Side-chain swaps in a minibinder against a GerMN domain-containing protein

The target was a GerMN domain-containing protein from an Eisenbacteria bacterium.

Target sequence: MRRLIPIALLLPLLVGCGNRNLILTIDILSFMDPGSRTVNYGPIPPTPSDTVEVFSDSLNLLQGVSDVTRVMSASLDVAASFDNTSGAATGEVLIYFAAADSANPFTTTPIASIPFQLLAGQITNVSTHIEASPALAEVLTHDRAKVGLRIIFNGTSFPILGTETLTKLTATVIMKKDL

Starting binder sequence: MVEQPVKYKDDDGNEYELKITLEGKNKKELYELAAALMKLAAYLFKDDIEKNREKAMSVLISTAKEIKEKIDKLN

Predicted structure:
Amino acid sequence: MRRLIPIALLLPLLVGCGNRNLILTIDILSFMDPGSRTVNYGPIPPTPSDTVEVFSDSLNLLQGVSDVTRVMSASLDVAASFDNTSGAATGEVLIYFAAADSANPFTTTPIASIPFQLLAGQITNVSTHIEASPALAEVLTHDRAKVGLRIIFNGTSFPILGTETLTKLTATVIMKKDL
Amino acid sequence: MVEQPVKYKDDDGNEYELKITLEGKNKKELYELAAALMKLAAYLFKDDIEKNREKAMSVLISTAKEIKEKIDKLN
Repeated sequence: MRRLIPIALLLPLLVGCGNRNLILTIDILSFMDPGSRTVNYGPIPPTPSDTVEVFSDSLNLLQGVSDVTRVMSASLDVAASFDNTSGAATGEVLIYFAAADSANPFTTTPIASIPFQLLAGQITNVSTHIEASPALAEVLTHDRAKVGLRIIFNGTSFPILGTETLTKLTATVIMKKDL
Repeated sequence: MVEQPVKYKDDDGNEYELKITLEGKNKKELYELAAALMKLAAYLFKDDIEKNREKAMSVLISTAKEIKEKIDKLN
């Protein structure tokens, strides 16, 4: 009695191992207010480093999907454009996703980090791809989410002044149909 | 494989964009995935359906028709 697992219970699991995928590619920028996509920074005075933080309103991305399907993976494509009017700096852009009921998205671990180098009067484009992020999969399939942007400037010439714009924020979520 | 872009504009003029990809071996699997997708889409947009039922249902029906037509055209 205790040692017999019906073979019939195991067979559906074996048959379920197919390549039947539902894939959602979400343009997260389209869910964000235009003002949340852009950061005006500076003028930043001489300092070893400086940080600018912006976050979105609560977004309804994939609310509750994990209740009704098995999420296999989530990936993220991020791109940003810097129109740096003055100053020079290196640094990184950090992207945060947090549950909407989180008091502060910046207390979580960033989903993406994009290094940059800025020169005065130049437009700089940066991008990155994040594969198989469990944190992203969790947050995207939770209730509602917030997107946070943190920019860290390590200045070499001052003042640092310009505009950063997110030009791509696309999530790809792969789900299995449970048939 | 079937790919279907979806755009939805709410009453405030905000446009939302996503792309749906169905991967399956044959038309039967693709129809089954399409059915699962419509069930999932109804769940994902439940708040919009409650606020603007006519518009939300129109987007869901239009999307289902387009996906079905793409599946029907496969060899």

All structures and binding outcomes described here are computational predictions, and none has been measured.

Design 1 changed E to I at position 23 and L to Y at position 44. The modelled interaction became far weaker, and the starting binder remained the reference, the best design so far. The binder's strand residue E23 had hydrogen-bonded to target N21, while its helix residue L44 lay against target L62 and V65. The variant could not be placed reliably, and neither swap could be blamed alone.

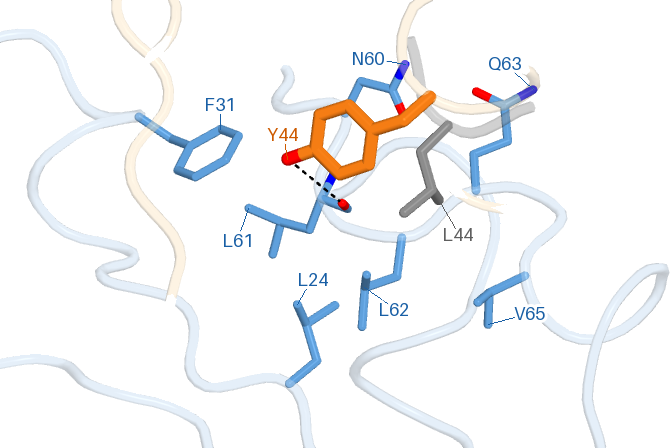
L to Y at position 44 near target L62 and V65, with the old side chain gray, the new one orange and target residues blue. Each close-up shows one of several predicted models, with close polar atoms joined by dashes; the description keeps to bonds found in a majority of the models.

Design 2, L to I at position 40, weakened the modelled interaction. Binder L40 had rested on target V65 and M175. No dependable pose emerged, but isoleucine branches closer to the backbone and may have fitted poorly among the neighbouring side chains of this reference.

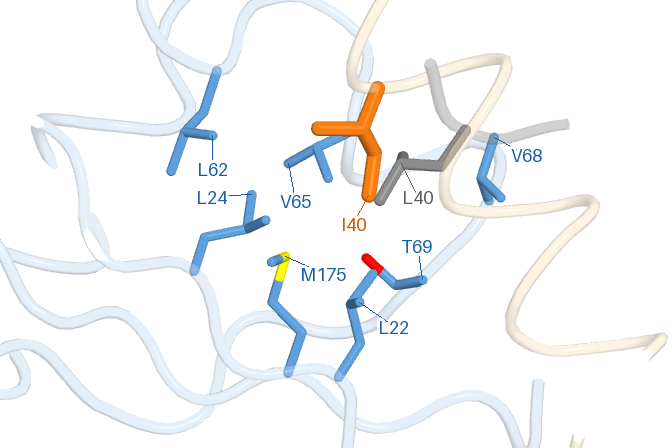
L to I at position 40, near target V65 and M175.

Design 3 combined I to L at position 20 with L to K at position 40. Predicted binding fell sharply, leaving the pose uncertain. Binder I20 had contacted target L24, and its replacement was still hydrophobic. Lysine would bring a charge against nonpolar target V65 and M175, making it the likelier cause, though it was not tested alone.

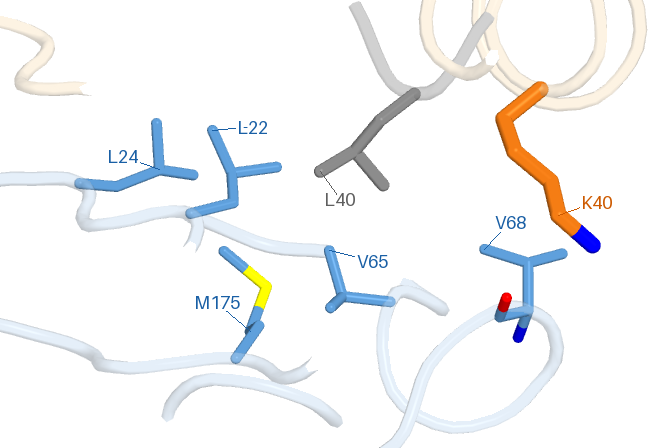
L to K at position 40, overlaid on the reference pose near target V65 and M175.

In design 4, E to R at position 17 made the modelled interaction far stronger. Binder E17 had held a negative charge close to target D27. Arginine kept the backbone hydrogen bonds to target D27 and S30 and added a salt bridge to D27, so turning repulsion into attraction probably explained the gain. This design became the reference.

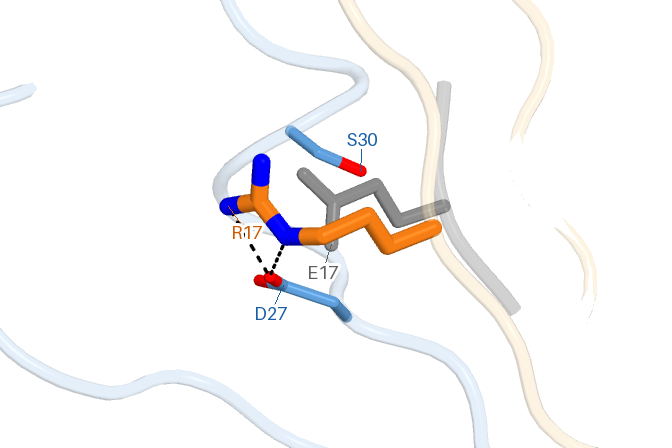
E to R at position 17, beside target D27 and S30.

Design 5 carried I to E at position 20 and E to L at position 23. The modelled interaction was much weaker, with no trustworthy pose. Binder I20 had lightly touched target L22, I23 and L24, a hydrophobic stretch ill suited to a charge, and leucine could not reproduce binder E23's side-chain hydrogen bond to target N21. Either could have contributed.

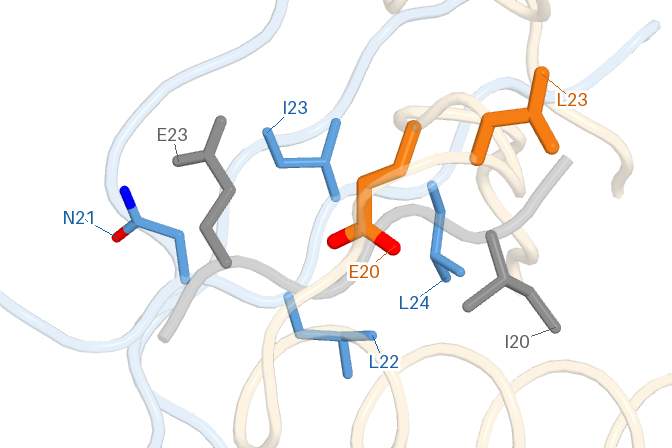
I to E at position 20 and E to L at position 23, overlaid on the reference pose along target N21 to L24.

Design 6, L to N at position 22, also greatly weakened the modelled interaction. Binder L22 had only grazed target N21 and L22, so direct contacts hardly explained why the variant lacked a reliable pose. The leucine may have supported the binder's own fold.

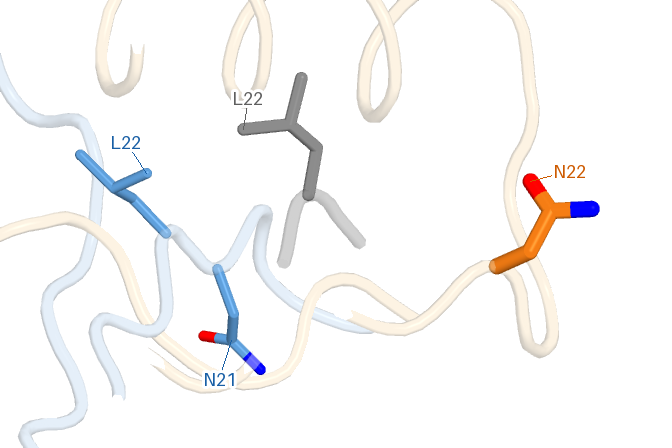
L to N at position 22, overlaid on the reference pose beside target N21 and L22.

Design 7 paired K to Y at position 19 with L to Y at position 44, and predicted binding was far weaker. Binder Y19 kept the backbone bond to target T25 but lost the packing there. Binder Y44 retained contact with target L62, reached L61 and hydrogen-bonded to the N60 backbone, while binder L40 lost target M175. Both designs containing Y44 had fared badly, suggesting that its bulk disturbed the helix's fit, although neither isolated it.

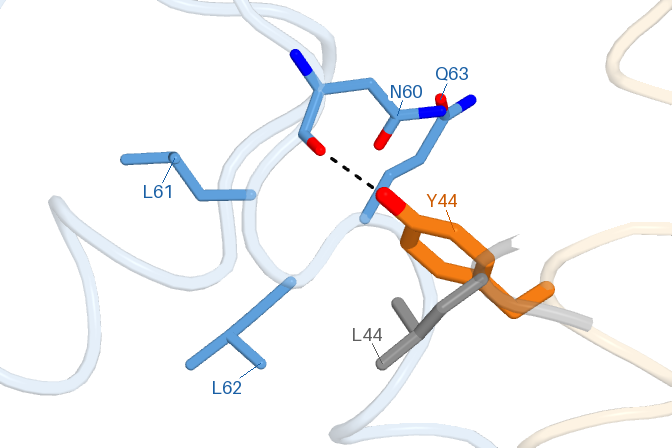
L to Y at position 44, beside target N60, L61 and L62.

Design 8 changed I to L at position 20 and E to R at position 23, giving a weaker modelled interaction. Binder L20, like the isoleucine, made only glancing contact. Binder R23 kept the backbone bond to target N21 but lost the side-chain bond and the packing on target I23. New contacts elsewhere apparently did not compensate.

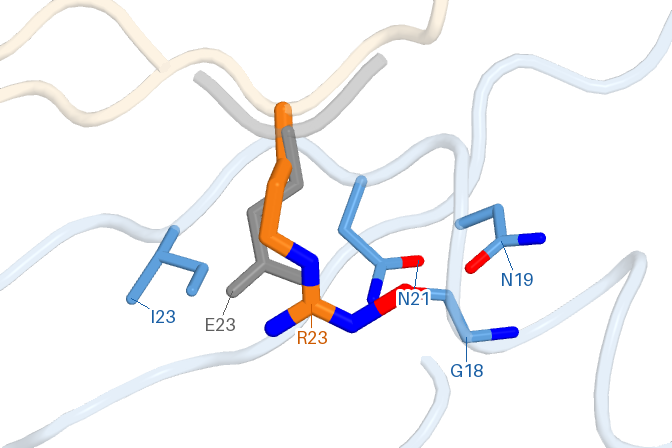
E to R at position 23, near target N21 and I23.

Design 9, E to Q at position 23, left the modelled interaction essentially unchanged and was not kept. Glutamine reproduced glutamate's contacts with target N21 and I23, suggesting that the negative charge was dispensable.

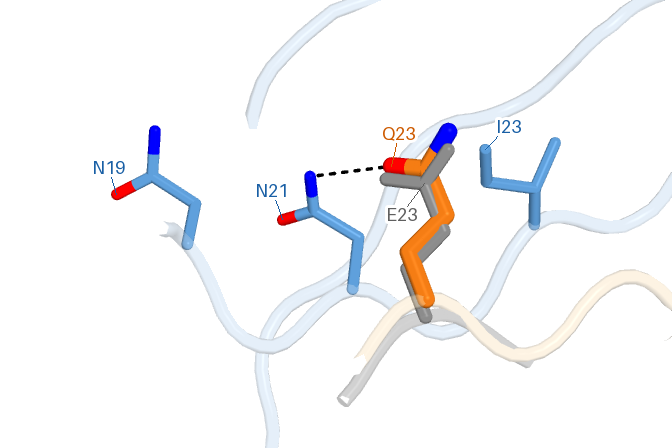
E to Q at position 23, near target N21 and I23.

Design 10 combined L to A at position 37 with L to I at position 40. The modelled interaction grew stronger, and both swaps entered the reference. Binder A37 still touched target L22, while binder I40 added target L24 to its contacts with V65 and M175. Binder F45 also reached target F31. Since I40 alone had been unfavorable in design 2, the smaller alanine may have made room for it, although that earlier design also lacked R17.

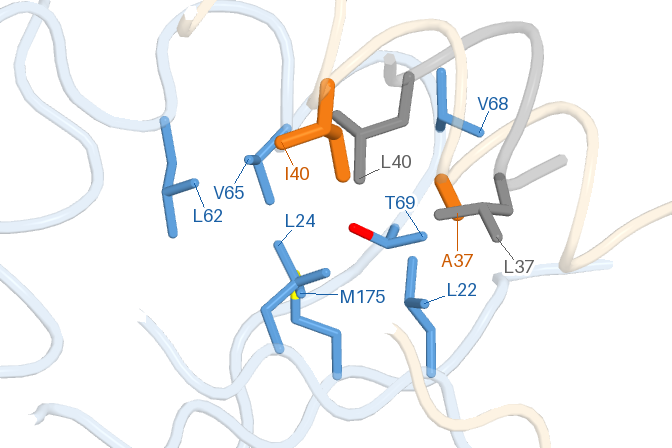
L to A at position 37 and L to I at position 40, among target L22, L24, V65 and M175.

With K to R at position 19 and L to P at position 33, design 11 had a weaker modelled interaction. Binder R19 preserved the contacts with target T25, whereas binder P33 touched target R20 instead of N21. Proline tends to disrupt helices and was the more plausible cause, but the swaps were not separated.

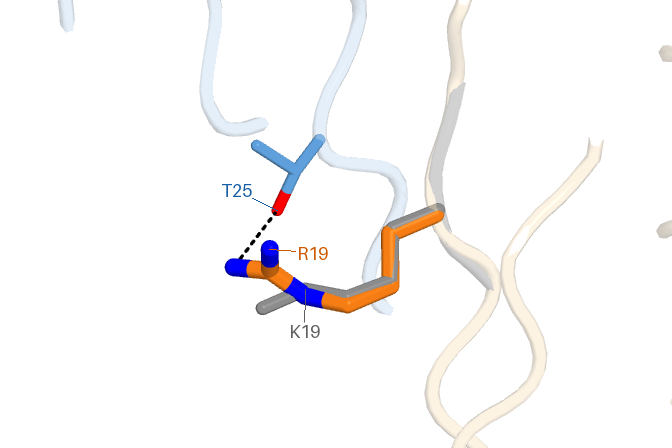
K to R at position 19, beside target T25.

Design 12 introduced Y to K at position 16 and E to H at position 23. Together they strengthened the modelled interaction, making this the reference. Binder K16 lay against target F31 as tyrosine had. Binder H23 gave up the side-chain bond to target N21, kept the backbone bond and gained packing against target R20 and I23. That packing may have helped, though neither swap could be credited alone.

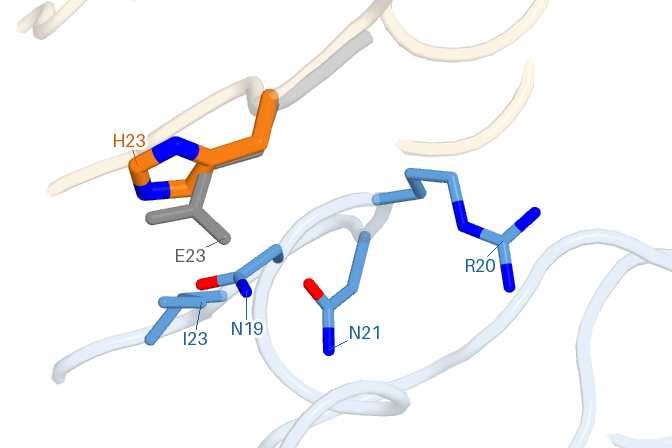
E to H at position 23, near target R20, N21 and I23.

Design 13 changed Y to L at position 43 and D to A at position 47. Predicted binding held steady, and the reference stayed. Binder Y43 had contacted target N60, L61 and Q63 and hydrogen-bonded to D143, whereas leucine touched target G64. Alanine removed binder D47's hydrogen bond to target N60 and salt bridge to R144. These contacts either mattered little or were offset, perhaps by a new salt bridge between binder E32 and target R20.

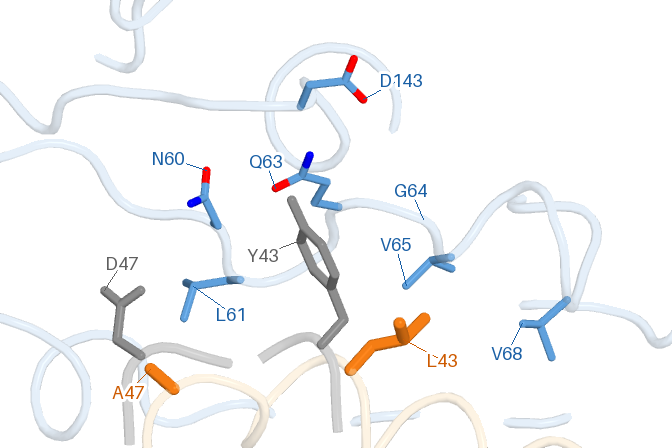
Y to L at position 43 and D to A at position 47, near target N60, G64 and D143.

In design 14, I to V at position 40 made little difference to the modelled interaction and was not retained. The shorter side chain kept target L24 and V65 but lost M175, suggesting that this last contact was not essential here.

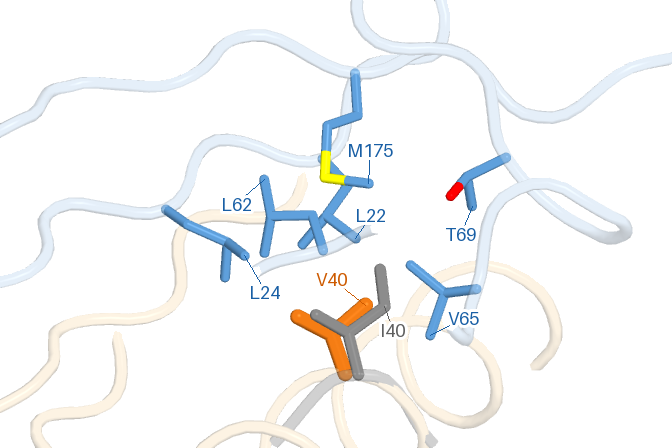
I to V at position 40, among target L24, V65 and M175.

Design 15 carried K to Y at position 19 and A to V at position 36. The modelled interaction was about as strong as before, so the reference stood. Binder Y19 maintained the contacts with target T25, and binder V36 packed against target L22, V68 and T69, which alanine had only brushed. The added contact brought no evident net benefit.

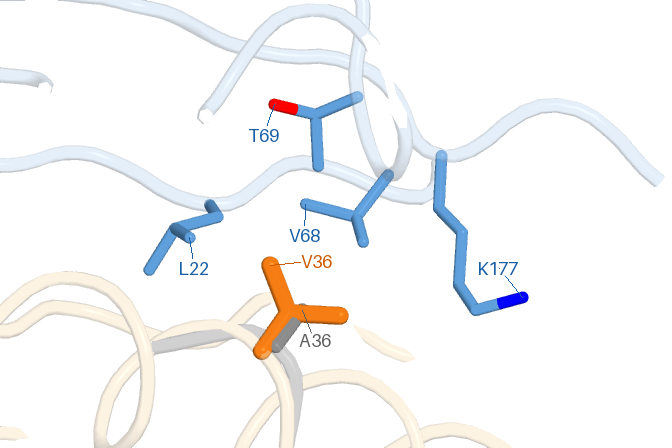
A to V at position 36, near target L22, V68 and T69.

The best overall was design 12, which carried K16, R17, H23, A37 and I40 and had a far stronger modelled interaction than the starting binder.

Final binder sequence: MVEQPVKYKDDDGNEKRLKITLHGKNKKELYELAAAAMKIAAYLFKDDIEKNREKAMSVLISTAKEIKEKIDKLN

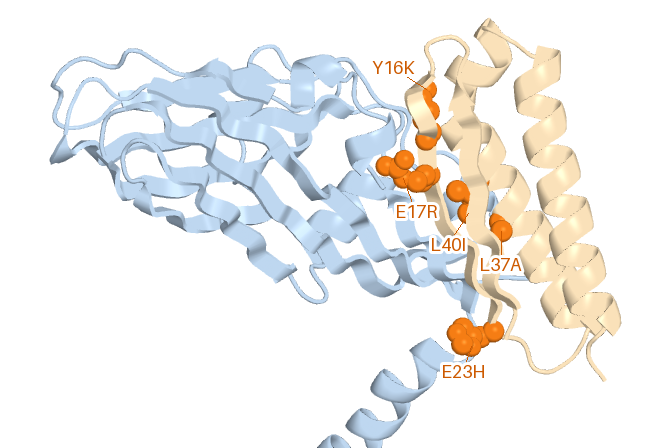
The final complex, with the target pale blue, the binder pale orange and side chains that differ from the start as orange spheres.

The predictions favored a binder strand whose backbone at positions 17, 19, 21 and 23 paired with target D27, T25, I23 and N21. The clearest preference was for a positive side chain, arginine, at position 17 opposite target D27. Hydrophobic I20 and L22 were best retained in the binder, and histidine suited position 23 when accompanied by K16.

On the binder helix, the predictions favored nonpolar side chains: a small A37 against target L22, together with isoleucine or valine at position 40 against target L24 and V65, and L44 against target L61 and L62. The polar contacts of binder positions 43 and 47 appeared replaceable. Features to avoid in the binder were a negative charge at 17 and asparagine at 22 and, on the less certain evidence of paired swaps, charges at 20 or 40, proline at 33 and tyrosine at 44.